Q: The site on this DNA methyltransferase from the Terrabacteria group mixes aromatic rings with arginines, so a binder has to cover greasy surface right beside charges that are costly to strip of water. How does a nanobody manage both?

The target is: MDRALAARMLEVVQDIPPGRVATYGDVAARAGSASPRFAGWVLAHLSDETTPWHRVIRADGRLVAALREEQSRRLRTEGVPVDDGRVDLAHYRLRE

The starting nanobody is: QVQLQESGGGLVQAGGSLRLSCAASGSIRSIDFMGWYRQAPGKLRELVAAISSEGDAYYADSVKGRFTISRDNAKNTVYLQMNSLKAEDTAVYYCNAHIEDDDIWVDYWGQGTQVTVSS

The predicted pose of the binder on its target:
């Protein structure tokens, strides 16, 4: 179900602790989907003010340009460094 | 930039059907998602349906089973087949195109087409 998948993706995002990040692919995989693009769409169109969307980033560690300023501020407040629009995934990515 | 042109709106009796179309034109890169939103007077704009370039569709609960979204990627056109229409479906329907290109997420919107369902 597309609605059940979107809800699972939002739940995956809610469970990312402060100080950690996930990629759009991580969100999709944990929700049972092969579609990082759908995860991106879900966050863009279905998030609310309680959704920690700022903890989700691109697979190359970059922040989305349109969100970069706000996302950087929120991540830095949580102890995640952002350098030139990029997060060190090796250090801050959710562990399996 | 991208321009979106909706068509197919109108007046229809409850229980009837209507098909909306929306064609995208202009400086078009690959469009990741196309979709339909609607706004009734005094209400916020709400998602109705969306479809990915791979054909994966998402529907609001209020329309699931009654509406079908489809797209023609070669024509950059999205369709909304609306069956079993109810008075609560009365709204202006807006086409949306969501483009993710490298570091840019951009949403483009049409001007809207009125759908009126008489009881």

A: Mutations offer clues, with each design compared against the best so far, called the reference. Every structure and outcome here is a prediction, unsupported by experiment. Residues are numbered sequentially along each chain, without an antibody numbering scheme.

Q: What does D107H do in the binder's CDR3?

A: The starting nanobody has no reliable placement on the target, so D107 has no contacts to describe. Exchanging its acid for an imidazole is computed to be unfavorable. The placement stays uncertain and offers no explanation.

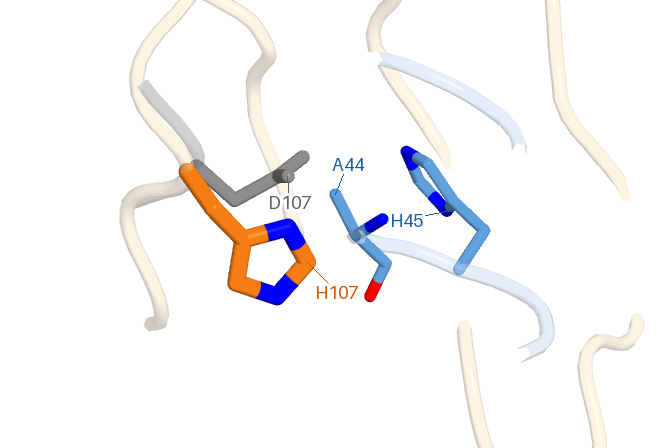
D107H near target A44 and H45, with the old binder laid onto the new pose, the old side chain in gray, the new one in orange and target residues in blue. Only one of the repeated predictions is pictured each time, with dashes for its possible hydrogen bonds; some don't hold up in repeat predictions, and the text doesn't count them.

Q: How about F33L, in CDR1?

A: An aromatic ring with no established partners becomes a branched aliphatic side chain. The design is inferior by the score, and still has no dependable pose.

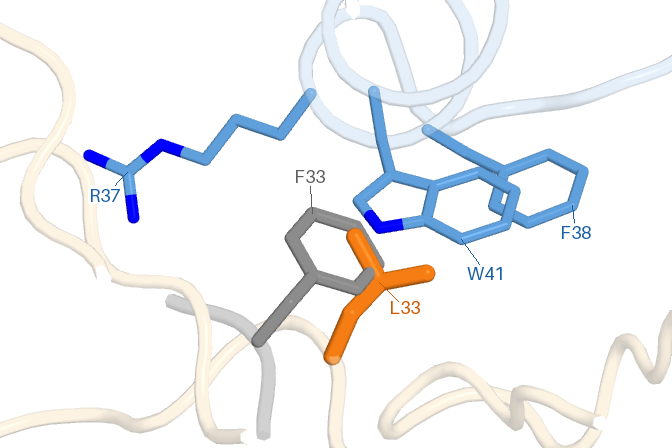
F33L with target R37, F38 and W41.

Q: What happens with F33Y+D102T+D103L?

A: This adds a hydroxyl to the CDR1 ring and removes two CDR3 acids, none with assignable contacts. The combination is computed to be unfavorable. No clear binding mode emerges, and the loss cannot be pinned on any one mutation.

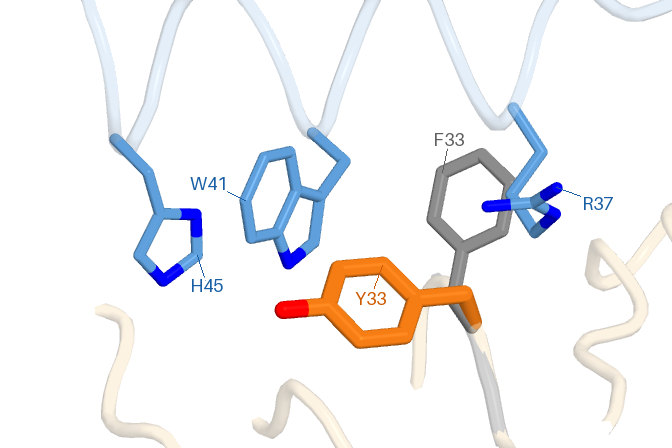
F33Y near target R37, W41 and H45, with the old binder laid onto the new pose.

Q: And F33G?

A: Glycine removes the side chain, whose partners are unknown, and loosens the CDR1 backbone. By the score, the result is inferior. The complex remains too uncertain to show why.

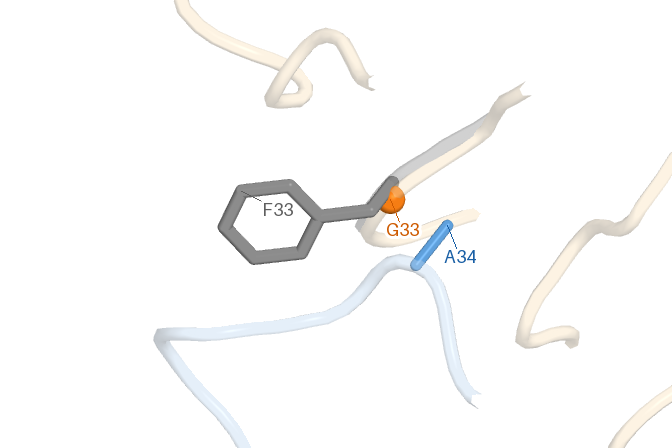
F33G near target A34, with the old binder superimposed on the new pose.

Q: What does D101E change?

A: It lengthens a CDR3 acid of undetermined contacts by one methylene. The score is essentially unchanged and the pose is still unresolved, so the starting nanobody remains the reference.

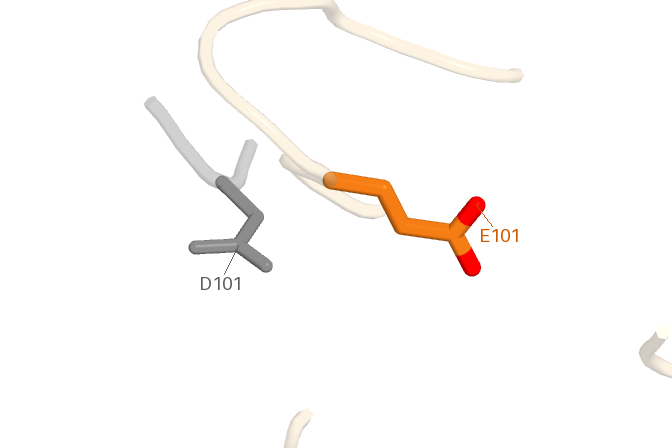
D101E, with no target residue close enough to draw.

Q: How does N96K fare?

A: A neutral amide at the base of CDR3, again without known partners, becomes a long, positive side chain. That is computed to be unfavorable, with no trustworthy structure to supply a reason.

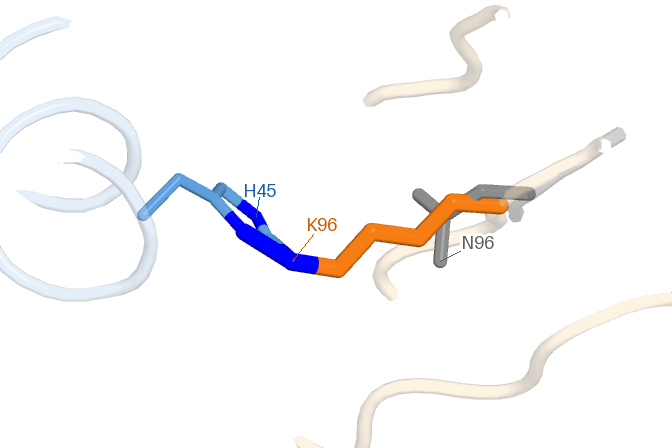
N96K with target H45.

Q: What about F33W+D107T?

A: The CDR1 ring grows and a CDR3 acid becomes a small alcohol, with no earlier contacts to go on. The pair is inferior by the score. The nanobody still finds no settled position, and the two effects cannot be separated.

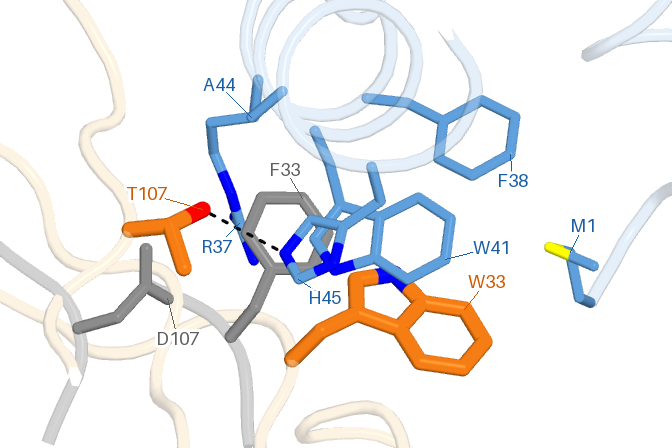
F33W+D107T with target M1, R37, F38, W41, A44 and H45.

Q: What comes of H98F?

A: A polar CDR3 ring, whose contacts are likewise undefined, becomes a nonpolar one. This is computed to be favorable, and the design becomes the reference. There is now a credible pose, with binder F98 resting against target G40, W41, A44 and H45. Glycine and alanine leave a low spot on this helix between larger rings, and a phenyl group probably fills it at a lower cost in lost hydration than histidine would pay.

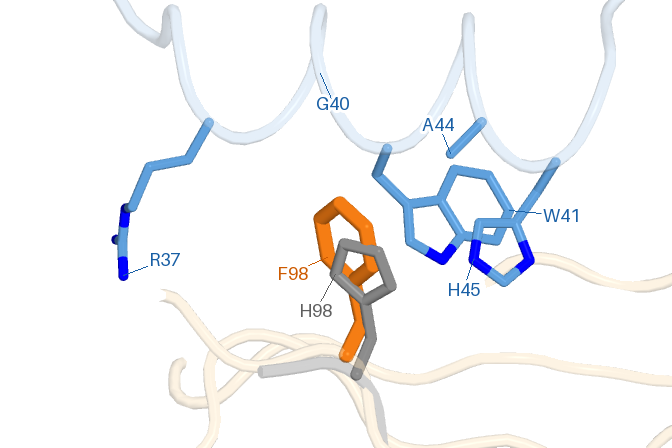
H98F with target R37, G40, W41, A44 and H45.

Q: With H98F carried forward, what does F33Y+D103E+W105F do?

A: In the reference, binder F33 lies against target M1, R37, F38 and W41. In CDR3, D103 has no consistent partner, while W105 touches target Y24, R37 and G40. The new design is superior by the score, and all three mutations are kept.

Binder Y33 retains the same neighbors, and F105 keeps target Y24 and G40 but leaves R37. Binder E103 reaches target Y24 and R58 and hydrogen-bonds to the backbone of target A59. Elsewhere, binder E100 gains contact with target R37, binder Y58 loses a hydrogen bond to target R3, and binder F98 loses target A44. Glutamate's longer reach is a plausible contributor, though this design cannot apportion the credit.

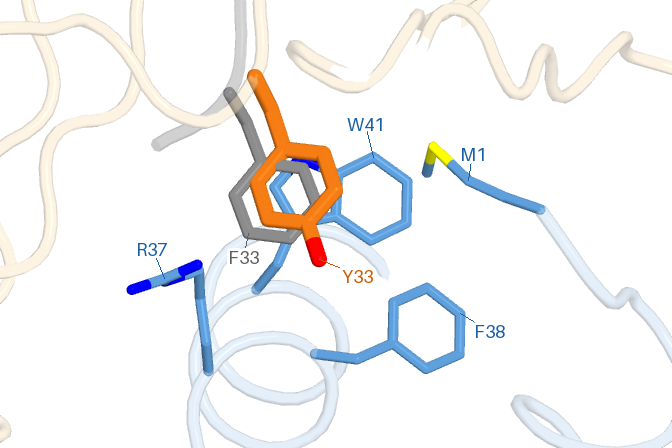
F33Y with target M1, R37, F38 and W41.

Q: What is the effect of Y33D+F98Q?

A: Two binder rings become polar side chains: Y33, which covers target M1, R37, F38 and W41, and F98, which covers target G40, W41 and H45. The change is computed to be strongly unfavorable. The binder no longer has a reliable pose, probably because it gives up both aromatic contacts around target W41.

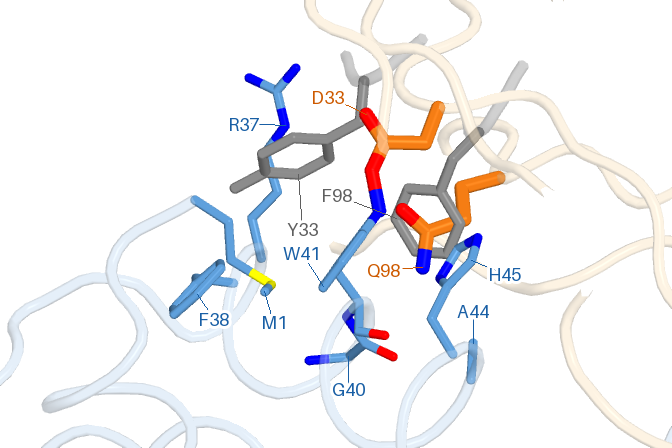
Y33D+F98Q with target M1, R37, F38, G40, W41, A44 and H45.

Q: And F98D by itself?

A: A short acid replaces the ring lying on target G40, W41 and H45. This design is far inferior by the score, and its placement becomes uncertain. A carboxylate presumably cannot fill that space and is expensive to bury there. Keeping binder Y33 is not enough to compensate.

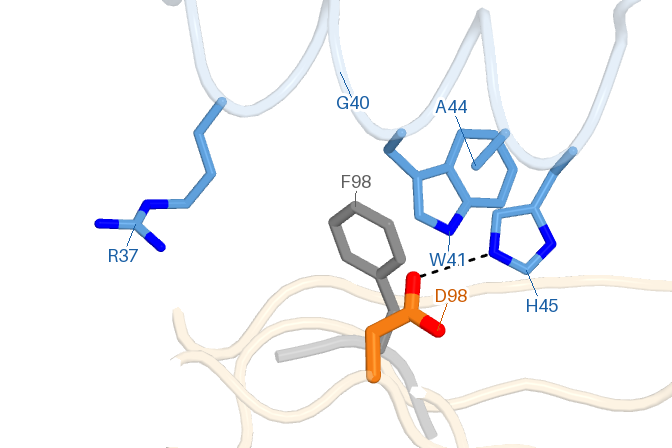
F98D with target R37, G40, W41, A44 and H45.

Q: How does Y59W, in CDR2, compare?

A: Binder Y59 hydrogen-bonds to target R3 through its own backbone. With tryptophan there, the score is about level, and the reference stands. The bond persists, while binder E103 loses contact with target Y24. An interaction made by the main chain probably depends little on which ring is attached.

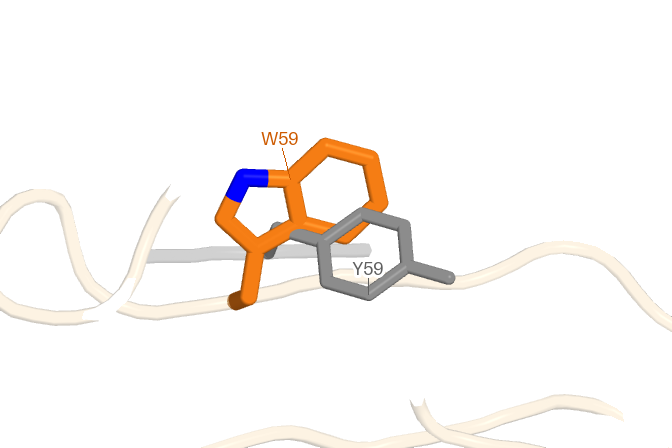
Y59W, with no target residue near enough to be shown.

Q: What does Y33S do?

A: Serine keeps a hydroxyl but drops the ring that meets target M1, R37, F38 and W41. It is computed to be highly unfavorable. No dependable pose remains, which suggests that a hydroxyl on a short side chain cannot stand in for tyrosine's broad surface.

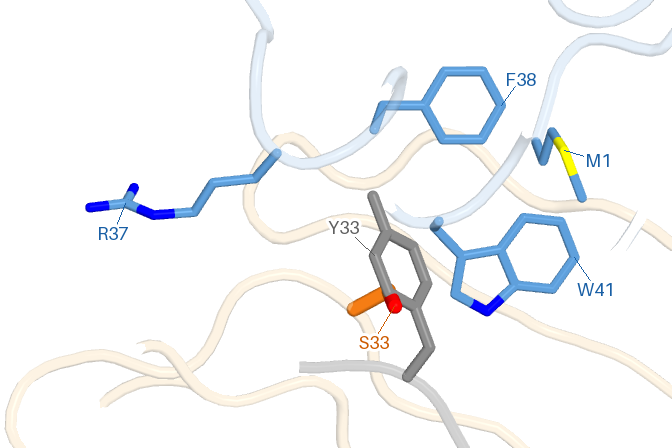
Y33S with target M1, R37, F38 and W41.

Q: What about I104D, in CDR3?

A: Binder I104 leans on R58 in a target loop. Making it an acid is computed to be favorable, and the mutation joins the reference. D104 forms a salt bridge with target R58, touches target V64 and hydrogen-bonds to the backbone of target A65. Binder F105 also picks up target R37, while binder E103 loses target Y24. The likely gain is that a carboxylate can satisfy both a positive charge and a backbone donor, where isoleucine offers only hydrocarbon.

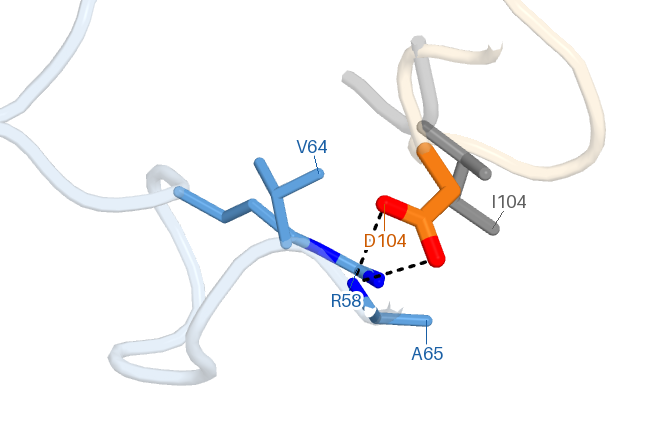
I104D with target R58, V64 and A65.

Q: How does S53D+Y58L turn out?

A: Both sit in the binder's CDR2, where S53 has no persistent contact and Y58 touches target M1, R3, W41 and L46. The pair is superior by the score and is carried forward. Binder D53 makes a salt bridge to target R37. Binder L58 keeps target M1 and R3 but gives up W41 and L46, and a main-chain hydrogen bond between binder A57 and target M1 disappears. The new charge pair may outweigh those losses, but neither mutation is tested alone.

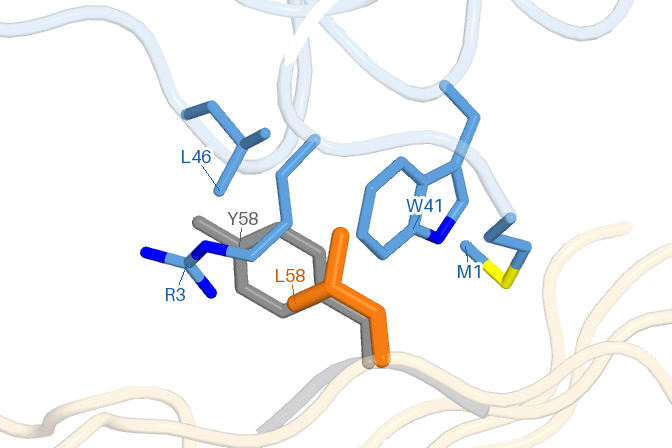
Y58L with target M1, R3, W41 and L46.

Q: What happens with E100R?

A: This reverses the charge of a CDR3 residue resting against target R37. By the score, the design is inferior to the reference. Binder R100 only grazes that arginine, plausibly because the two positive charges repel. The glutamate may therefore help electrostatically even without a modelled salt bridge.

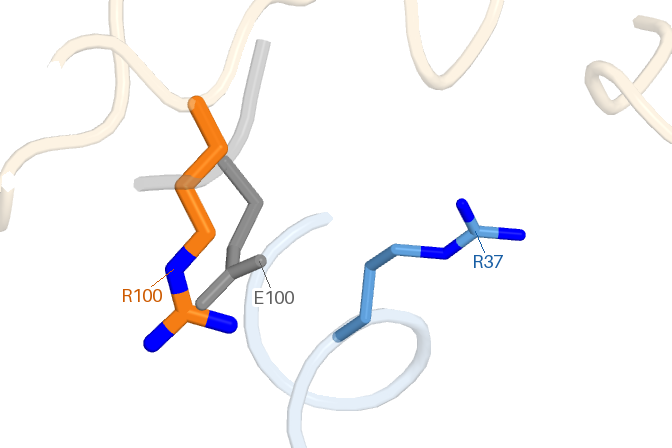
E100R with target R37.

Q: And E103D?

A: In the current reference, binder E103 again touches target Y24, along with R58, and hydrogen-bonds to the backbone of target A59. Shortening it is computed to be unfavorable. D103 makes only a hydrogen bond from its own backbone to target R58. Binder D104 gains packing against target V64 and A65, but binder E100 loses target R37. Since the charge is the same, reach is the likely difference.

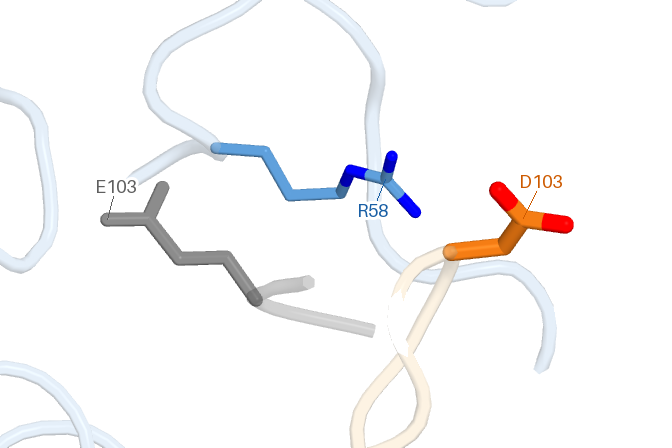
E103D near target R58, with the old binder laid onto the new pose.

Q: What does Y33Q give?

A: A flexible amide replaces the ring against target M1, R37, F38 and W41. The design is far inferior by the score and cannot be placed with confidence. Glutamine is longer than serine, but it too seems unable to replace a flat aromatic face.

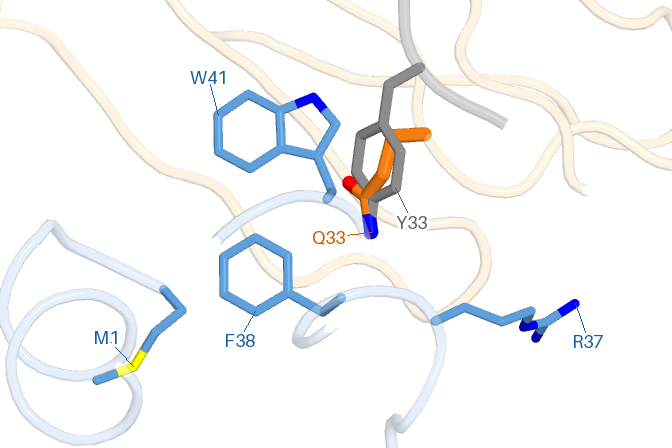
Y33Q with target M1, R37, F38 and W41.

Q: Which design is best overall?

A: It carries F33Y+S53D+Y58L+H98F+D103E+I104D+W105F. By the score it is far superior to the start, and its interface is predicted with confidence.

Its sequence is: QVQLQESGGGLVQAGGSLRLSCAASGSIRSIDYMGWYRQAPGKLRELVAAISDEGDALYADSVKGRFTISRDNAKNTVYLQMNSLKAEDTAVYYCNAFIEDDEDFVDYWGQGTQVTVSS

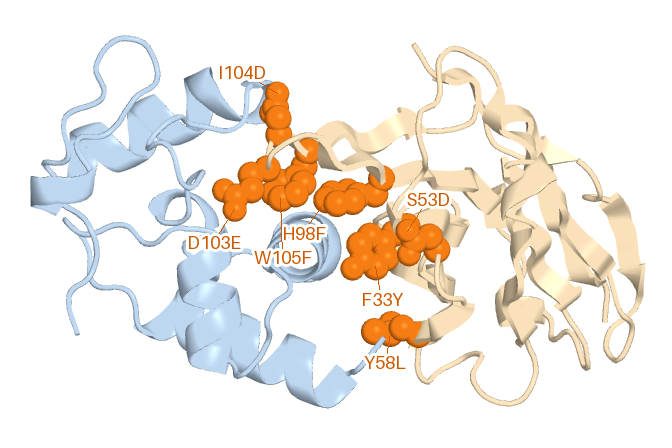
The whole final complex, with the target in pale blue, the binder in pale orange and side chains that differ from the start as orange spheres.

Q: What does this target want from a binder?

A: The predictions favor aromatic rings around target W41. Binder F98 covers target G40, W41 and H45, while binder Y33 covers target M1, R37, F38 and W41, although tyrosine's advantage over phenylalanine is not isolated. Binder L47 and A50 add packing on that tryptophan, and binder Y37 and D107 hydrogen-bond to target H45. Binder F105 lies on target Y24, G40 and V64, and binder L58 on target M1 and R3.

Around that core, the predictions favor acids facing arginines. Binder D32 and D53 form salt bridges with target R37, with binder E100 alongside. Binder E103 and D104 engage target R58 and nearby backbone, and position 103 does better with the longer acid.

For predicted binding, the things to avoid are small or polar nonaromatic replacements for the ring at binder position 33, an acid or histidine at 98, a positive charge at 100 and a shortened acid at 103.